The target was a bacterial sporulation protein.

Target sequence: MNNCFTQTVSEICGLEATTLITGYKYSVYNGHAVVVEGHKGIAVYNDCNVCFSLKKGKLAVKGSSLSVRCLEKDFAVIVGNIASVAVDNG

Starting nanobody, numbered sequentially along the chain: QVQLQESGGGLVQAGGSLRLSCAVSGSSFIIFEVGWYRQAPGKQREFVASIKSTGRTKYRDSVKGRFTISRDNAKNTVYLQMNSLKPEDTAVYYCNALIRDLDEGPHLGFYWGQGTQVTVSS

This is the structural model for those sequences.
Amino acid sequence: MNNCFTQTVSEICGLEATTLITGYKYSVYNGHAVVVEGHKGIAVYNDCNVCFSLKKGKLAVKGSSLSVRCLEKDFAVIVGNIASVAVDNG
Amino acid sequence: QVQLQESGGGLVQAGGSLRLSCAVSGSSFIIFEVGWYRQAPGKQREFVASIKSTGRTKYRDSVKGRFTISRDNAKNTVYLQMNSLKPEDTAVYYCNALIRDLDEGPHLGFYWGQGTQVTVSS
């Protein structure tokens, strides 16, 4: 978890490493899957839009044929055709 | 509180059929999607089929043409019709559902049943 990427980014940005790993994070895999960590739940769900609440703001996964394959307290996996991921930090 | 109850598992010969049911109960909820997953001993749980509230379905490639997911909204029940069963279909089948429990808040949750055993003998 505390990998070289996290340490490098925090040094460049002047942030504590825990700031980067204790908030939210998303990863997009080949336009077909999005892994979301640190979410506060799914507020909107349909074929083209999956919107997560965050501690501050929202994260929207947009595309087509979207489905949830995993949903836990602060971890989720969305599959489908991913067009964009947008974040509104509030 | 929302609960899921599976039924319909059992022992069947290869080439046979089974129909699984998943009944969703609770006081005040909205169902967005219901799915079936399965897990064979020593393997990870894998997606089988799902149906959204809109009626749109998805299937694992290995079951397309053999399995059909459907719903009865009046009963809040989803069915998995499994035809042309093969020994490799042997697993515990789990129902899950993506639900907004109106008594708990605005967010959706994943709810799981306890599983039903399907055994296909050759």
């Amino acid at each position: 978890m505390n990998n070289c990427f996290t340490q490098t980014v925090s040094e460049i940005c002047g942030l504590e490493a825990t700031t980067l790993i204790t908030g939210y994070k998303y990863s997009v895999y080949n336009g077909h899957a999005v892994v979301v960590e640190g979410h506060k739940g799914i507020a909107v769900y349909n074929d083209c839009n999956v919107c997560f609440s965050l501690k501050k703001g929202k994260l929207a996964v947009k595309g087509s044929s979207l489905s949830v394959r995993c949903l836990e307290k602060d971890f989720a996996v969305i599959v489908g055709n991913i067009a964009s991921v947008a974040v509104d930090n509030g | 509180q929302v609960q899921l109850q599976e039924s319909g598992g059992g022992l069947v010969q290869a080439g046979g059929s089974l129909r699984l049911s998943c009944a969703v109960s609770g006081s005040s909820f909205i169902i967005f999607e219901v799915g079936w997953y399965r897990q064979a001993p020593g393997k990870q749980r894998e997606f089988v089929a799902s149906i959204k509230s809109t009626g749109r379905t998805k299937y694992r490639d290995s079951v397309k043409g053999r399995f059909t997911i459907s719903r009865d909204n009046a009963k809040n029940t989803v069915y998995l019709q499994m035809n042309s069963l093969k020994p490799e279909d042997t697993a515990v089948y789990y129902c899950n559902a993506l639900i907004r429990d109106l008594d708990e808040g605005p967010h959706l949750g994943f709810y799981w049943g306890q599983g039903t055993q399907v055994t296909v003998s050759s």

All structures and effects on binding described here were computed, not measured.

The first mutant carried T54->S in the binder's CDR2, where the threonine only grazed the target's D47. With this edit, predicted binding was essentially unaffected. Serine made the same glancing contact, so the missing methyl group probably mattered little. The starting design remained the parent, the best design so far and the base for further edits.

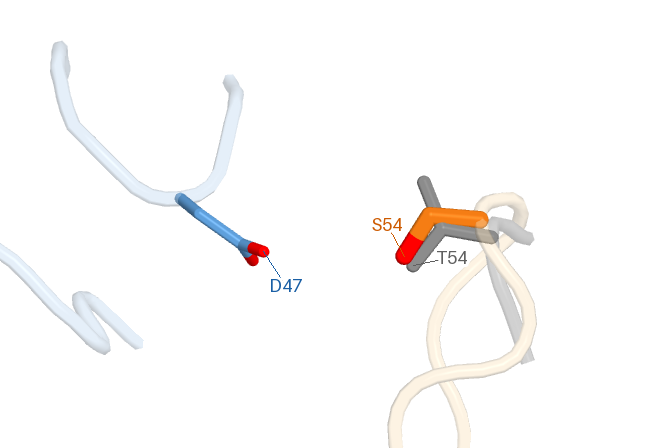
T54->S beside the target's D47, with the old side chain in gray, the new one in orange and target residues in blue. Throughout, dashed lines are the polar contacts of just the one model drawn; only those that persist from model to model count as bonds in the text.

F32->W enlarged a CDR1 ring that rested against the target's Y45. When this edit was made, the binder was predicted to bind worse. Tryptophan still lay against Y45 but found no new partner, so its extra bulk may have been awkward to accommodate. F32 stayed.

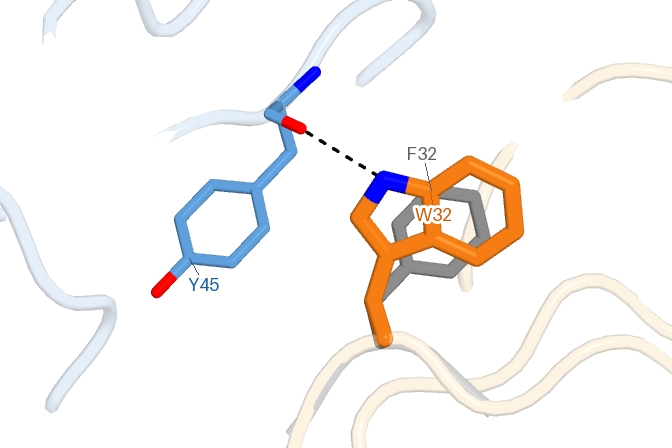
F32->W next to the target's Y45.

L98->F/L108->I changed two CDR3 leucines. L98 packed against the target's Y45 and V68, while L108 touched the target's I42 and Y45 and shared a backbone hydrogen bond with I42. The binder ended up with far worse predicted binding, and no reliable binding mode emerged. A rigid ring at 98 or a branch near the backbone at 108 could have disturbed the fit, but this mutant could not separate the two. Neither edit was kept.

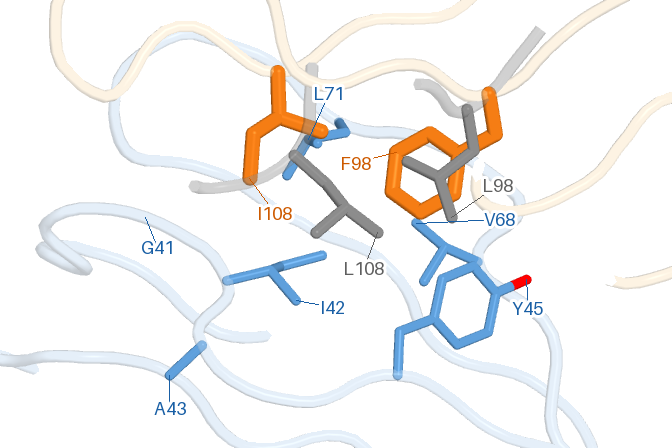
L98->F/L108->I among the target's I42, A43, Y45, V68 and L71.

F110->M replaced a CDR3 ring lying across the target's V68, R69, C70 and L71. Engineered into the parent, it tightened predicted binding. Methionine gave up R69 but kept V68, C70 and L71, and its flexible chain may have followed this largely nonpolar surface better than a flat ring. This mutant became the parent.

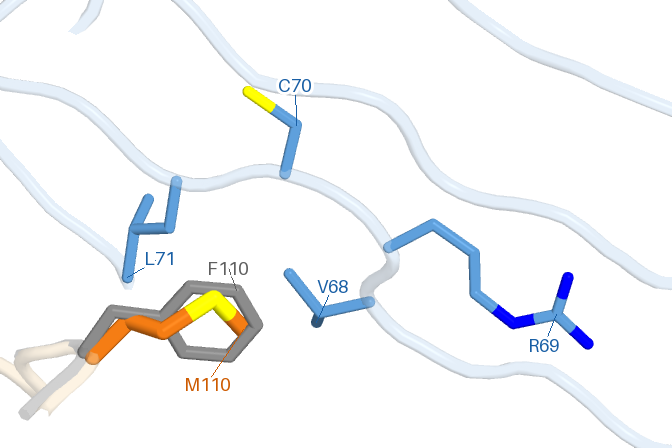
F110->M against the target's V68, R69, C70 and L71.

L98->R put a charge in place of the leucine that met the target's Y45 and V68. Predicted binding suffered badly, and the binder could not be placed with confidence. Burying a long, charged side chain against these hydrophobic groups would probably be costly. L98 was retained.

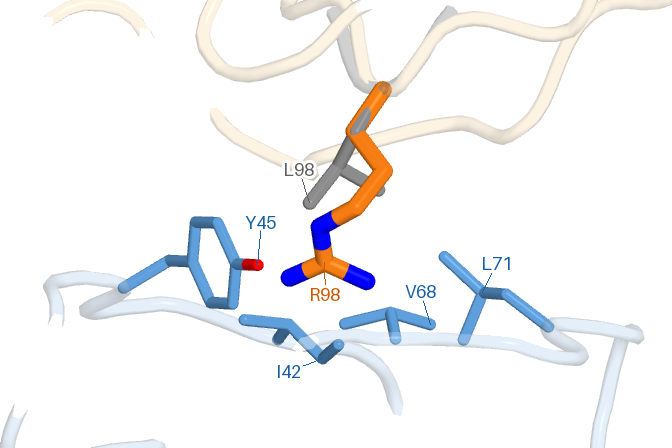
L98->R laid onto the parent's pose, near the target's I42, Y45, V68 and L71.

K58->F/L108->I paired a CDR2 edit with a CDR3 edit. K58 touched the target's S65 and hydrogen-bonded to its backbone, but also sat near the like charge of the target's R69. L108 lay against the target's I42 and Y45. Once both edits were made, the binder was expected to bind better, and both were carried forward.

F58 packed on the target's S65 and S67, and I108 kept the packing and backbone bond with I42 while losing Y45. The binder's R56 left the target's D47, giving up a salt bridge, and hydrogen-bonded to S65. The binder's T54 gained a hydrogen bond to D47 and its K52 one to the backbone of N46, while its M110 lost touch with V68. Relief of charge repulsion was a plausible cause of the gain, though neither edit was tested alone. That I108 was tolerated here also cast suspicion on L98->F for the earlier loss.

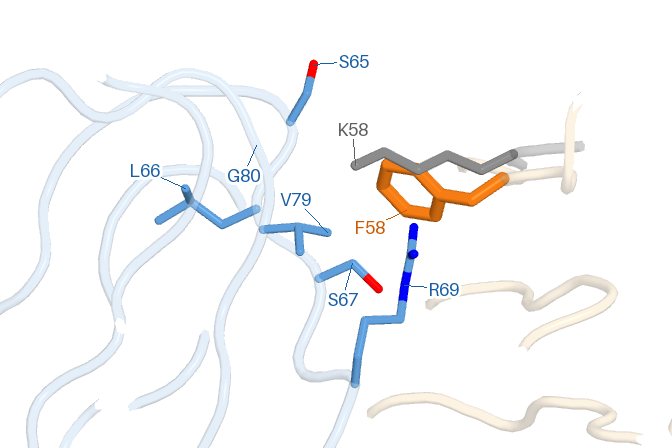
K58->F near the target's S65, L66, S67 and R69.

L98->N changed a leucine that now contacted the target's L71 as well as Y45 and V68. This left the binder with much weaker predicted binding and no well-defined pose. Asparagine is close to leucine in size but polar, which suggested that the site needed a hydrophobic side chain as well as a suitable shape. The parent was unchanged.

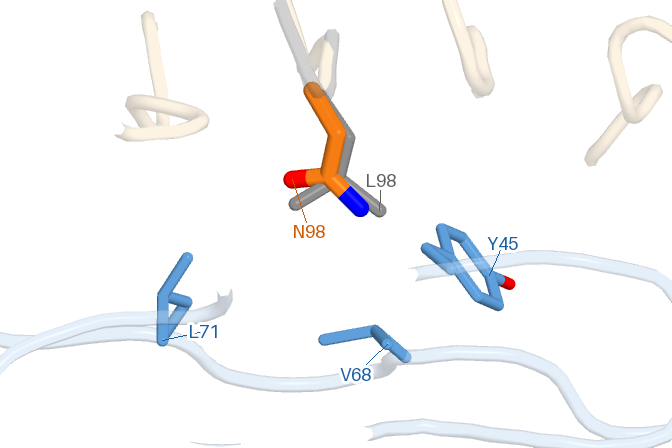
L98->N laid onto the parent's pose, facing the target's Y45, V68 and L71.

E33->I/K52->L swapped two charged binder residues for hydrophobic ones. E33, in CDR1, packed on and hydrogen-bonded to the target's Y45 and S67, and also bonded to the backbone of V68. K52, in CDR2, lay on the target's Y45, bonded to the backbone of N46 and L66, and formed a salt bridge with D47. Introduced into the parent, the pair greatly loosened predicted binding, and no dependable pose was found. Neither new side chain can form hydrogen bonds, so the loss of this polar network was a likely cause, although the blame could not be divided. Both edits were dropped.

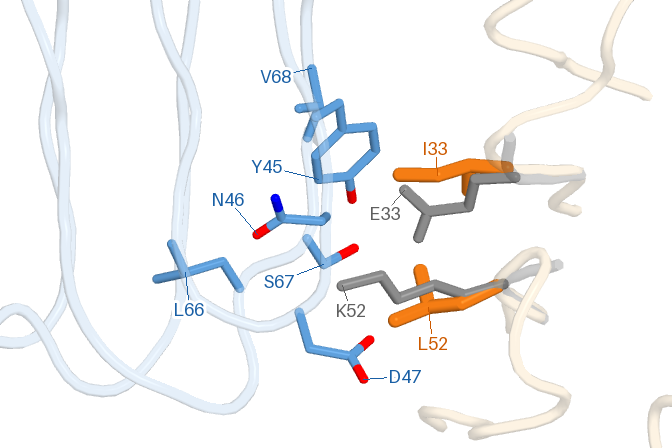
E33->I/K52->L laid onto the parent's pose, with the target's Y45, N46, D47, L66, S67 and V68.

E33->Y changed only the glutamate that linked the target's Y45, S67 and V68. Here predicted binding fell sharply, with no trustworthy placement of the binder. Tyrosine can form hydrogen bonds, but a hydroxyl on a bulky ring probably could not stand in for a compact carboxylate serving several partners. E33 stayed.

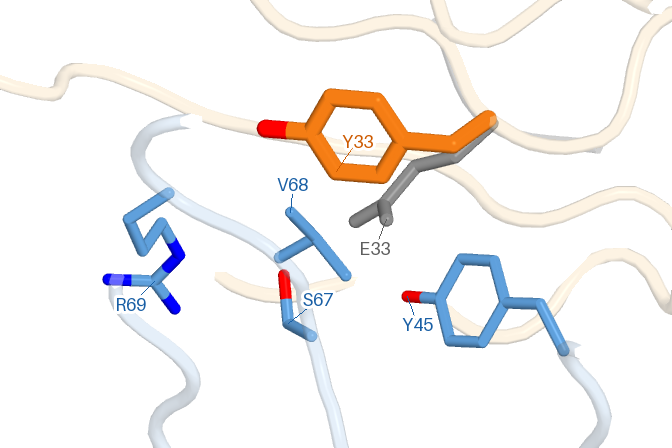
E33->Y laid onto the parent's pose, near the target's Y45, S67, V68 and R69.

K52->Y changed only the lysine that reached the target's Y45, N46, D47 and L66. With tyrosine there, the binder was expected to bind far worse, and its position on the target became uncertain. Lysine's slender chain and charged tip seemed suited to reaching backbone carbonyls beside an acidic residue, which a neutral ring could hardly imitate. K52 was kept.

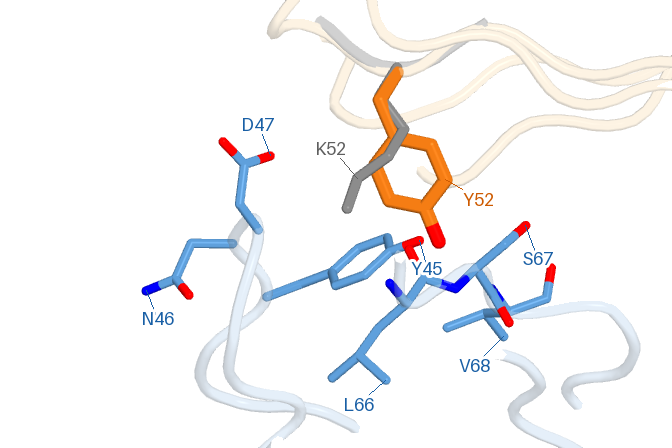
K52->Y laid onto the parent's pose, among the target's Y45, N46, D47 and L66.

F32->I put a branched aliphatic side chain in place of the ring on the target's Y45. The binder came out much worse in predicted binding. Isoleucine still touched Y45, but the hydrogen bonds from the binder's K52 to the N46 backbone and from its T54 to D47 disappeared. Since tryptophan had also done worse, phenylalanine's particular size and flat face may have helped seat the neighboring loop. The edit was discarded.

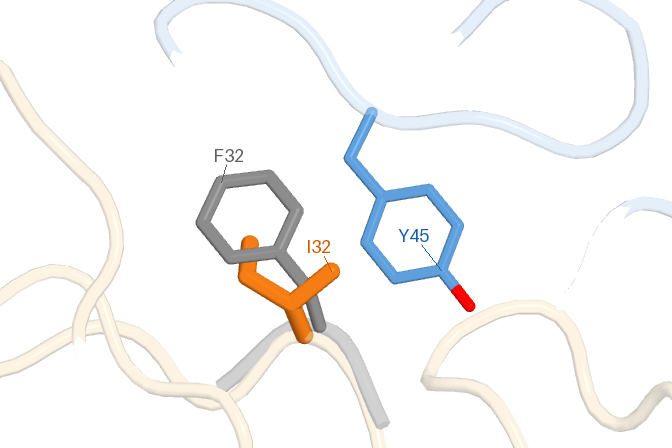
F32->I beside the target's Y45.

F58->W/R100->Q altered the CDR2 ring on the target's S65 and S67 and a CDR3 arginine that hydrogen-bonded to the backbone of the target's A43. Built into the parent, these edits weakened predicted binding considerably. W58 kept both serine contacts, whereas Q100 made no lasting contact. The binder's K52 and T54 lost their bonds to N46 and D47, and its L98 lost L71, although its I108 and M110 regained Y45 and V68. Either the shorter reach at 100 or the larger ring at 58 could have shifted the binder. Neither was adopted.

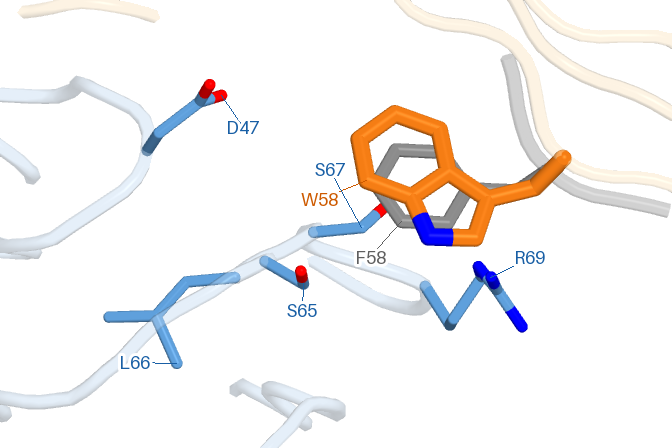
F58->W near the target's D47, S65, S67 and R69.

M110->L replaced the methionine lying on the target's C70 and L71. Predicted binding dropped steeply. Leucine touched only L71, and the binder also lost the packing of its L98 on L71 and the bond from its T54 to D47. Both phenylalanine and methionine had reached C70, so the shorter, forked leucine probably lacked the necessary reach. M110 remained.

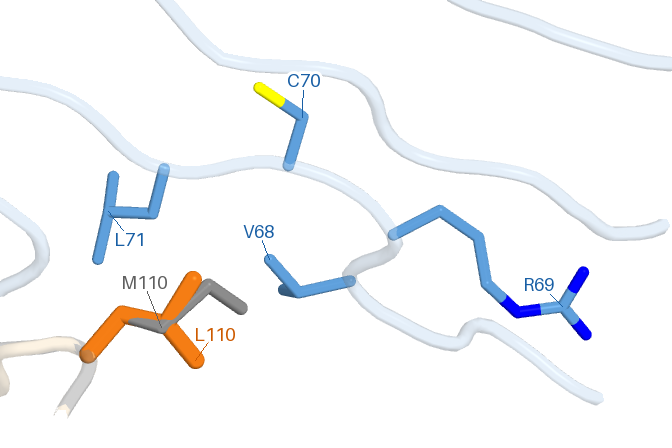
M110->L by the target's V68, R69, C70 and L71.

T54->S/G109->L changed a threonine that now hydrogen-bonded to the target's D47 and a CDR3 glycine that only brushed the target's L71. With both in place, the binder was predicted to bind better, and this mutant became the parent. S54 kept the bond to D47 and L109 still only brushed L71, so these contacts did not explain the gain. Replacing glycine may have stiffened CDR3. However, T54->S had been neutral alone only in an earlier parent, so G109->L could not be credited with certainty.

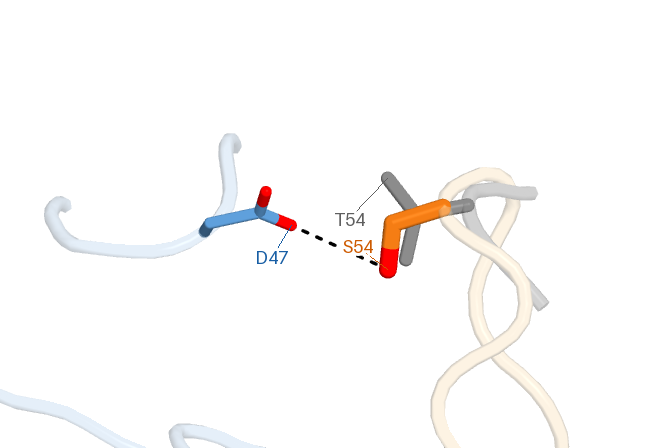
T54->S next to the target's D47.

E33->T/P106->W shortened the residue bonded to the target's Y45, S67 and V68, and replaced a CDR3 proline in marginal contact with the target's I42. The binder was left with far poorer predicted binding and no convincing pose. Threonine was probably too short to reproduce glutamate's bonds, though losing proline's constraint on the loop could also have contributed. The parent stood.

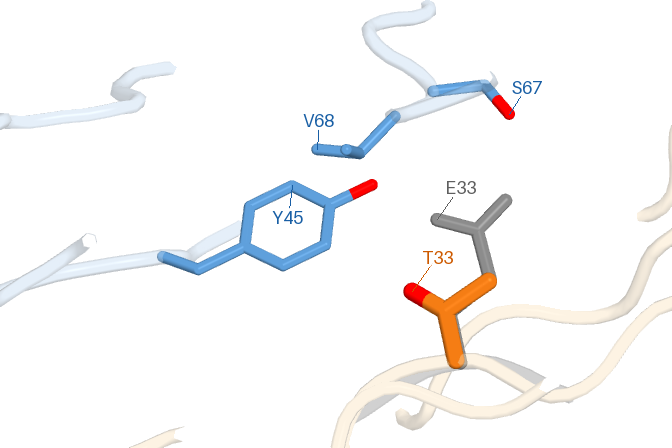
E33->T laid onto the parent's pose, facing the target's Y45, S67 and V68.

F58->S removed the ring covering the target's S65 and S67. Introduced into the parent, it loosened predicted binding. S58 held no persistent contact, the binder's E33 lost its packing on S67 and its bond to the V68 backbone, and its K52 came away from Y45. The ring therefore seemed to offer more than the absence of a positive charge, perhaps by supporting the polar contacts nearby. F58 was retained.

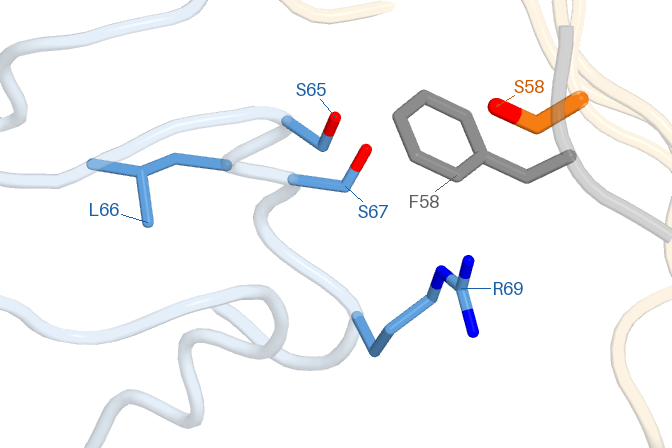
F58->S near the target's S65, L66, S67 and R69.

E33->M/I108->H replaced the glutamate bonded to the target's Y45, S67 and V68, along with the isoleucine that packed on the target's I42 and paired with its backbone. Predicted binding deteriorated greatly, and the binder had no settled pose. Methionine has glutamate's reach without its carboxylate, and histidine is a more polar partner for I42, so either edit could have been responsible. Both were set aside.

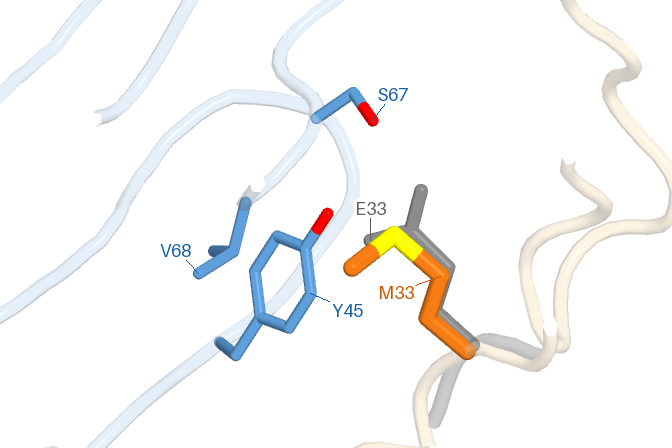
E33->M laid onto the parent's pose, near the target's Y45, S67 and V68.

The best design overall carried T54->S/K58->F/L108->I/G109->L/F110->M. It was predicted to bind far better than the starting nanobody, with a confidently modelled interface.

Final sequence: QVQLQESGGGLVQAGGSLRLSCAVSGSSFIIFEVGWYRQAPGKQREFVASIKSSGRTFYRDSVKGRFTISRDNAKNTVYLQMNSLKPEDTAVYYCNALIRDLDEGPHILMYWGQGTQVTVSS

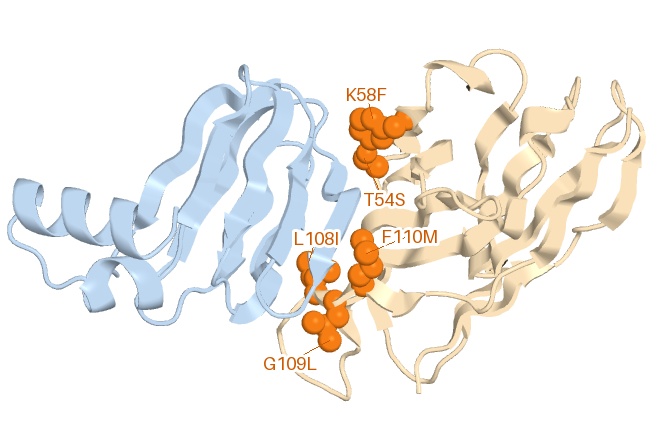
The final complex, with the target in pale blue, the binder in pale orange and the side chains that differ from the start as orange spheres.

Against this target, the predictions favored a binder that surrounded the target's Y45 with both polar and hydrophobic partners. On the binder, that meant glutamate at 33 to hydrogen-bond with Y45, S67 and the V68 backbone, lysine at 52 to lie on Y45 and reach the L66 backbone, phenylalanine at 32, and leucine at 98 to span Y45, V68 and L71. Nearby, the preferred residues were a flexible methionine at 110 for the target's C70 and L71, phenylalanine at 58 over S65 and S67, and a small hydroxyl side chain at 54 for D47. Leucine at 109 accompanied a predicted gain without a clear contact to account for it.

The modelled interface also kept an aliphatic residue at binder position 108 paired with the target's I42, and the binder's R100 bonded to the A43 backbone. The binder's H107 against K40 to A43 and S53, its R56 on S65, and its framework residues Y37 and F47 at R69 completed the site, though none of these was varied. The predictions argued against polar or charged residues at binder position 98, a larger ring or an aliphatic residue at 32, leucine at 110, serine at 58 and probably a positive charge there, and every replacement tried for E33 or K52.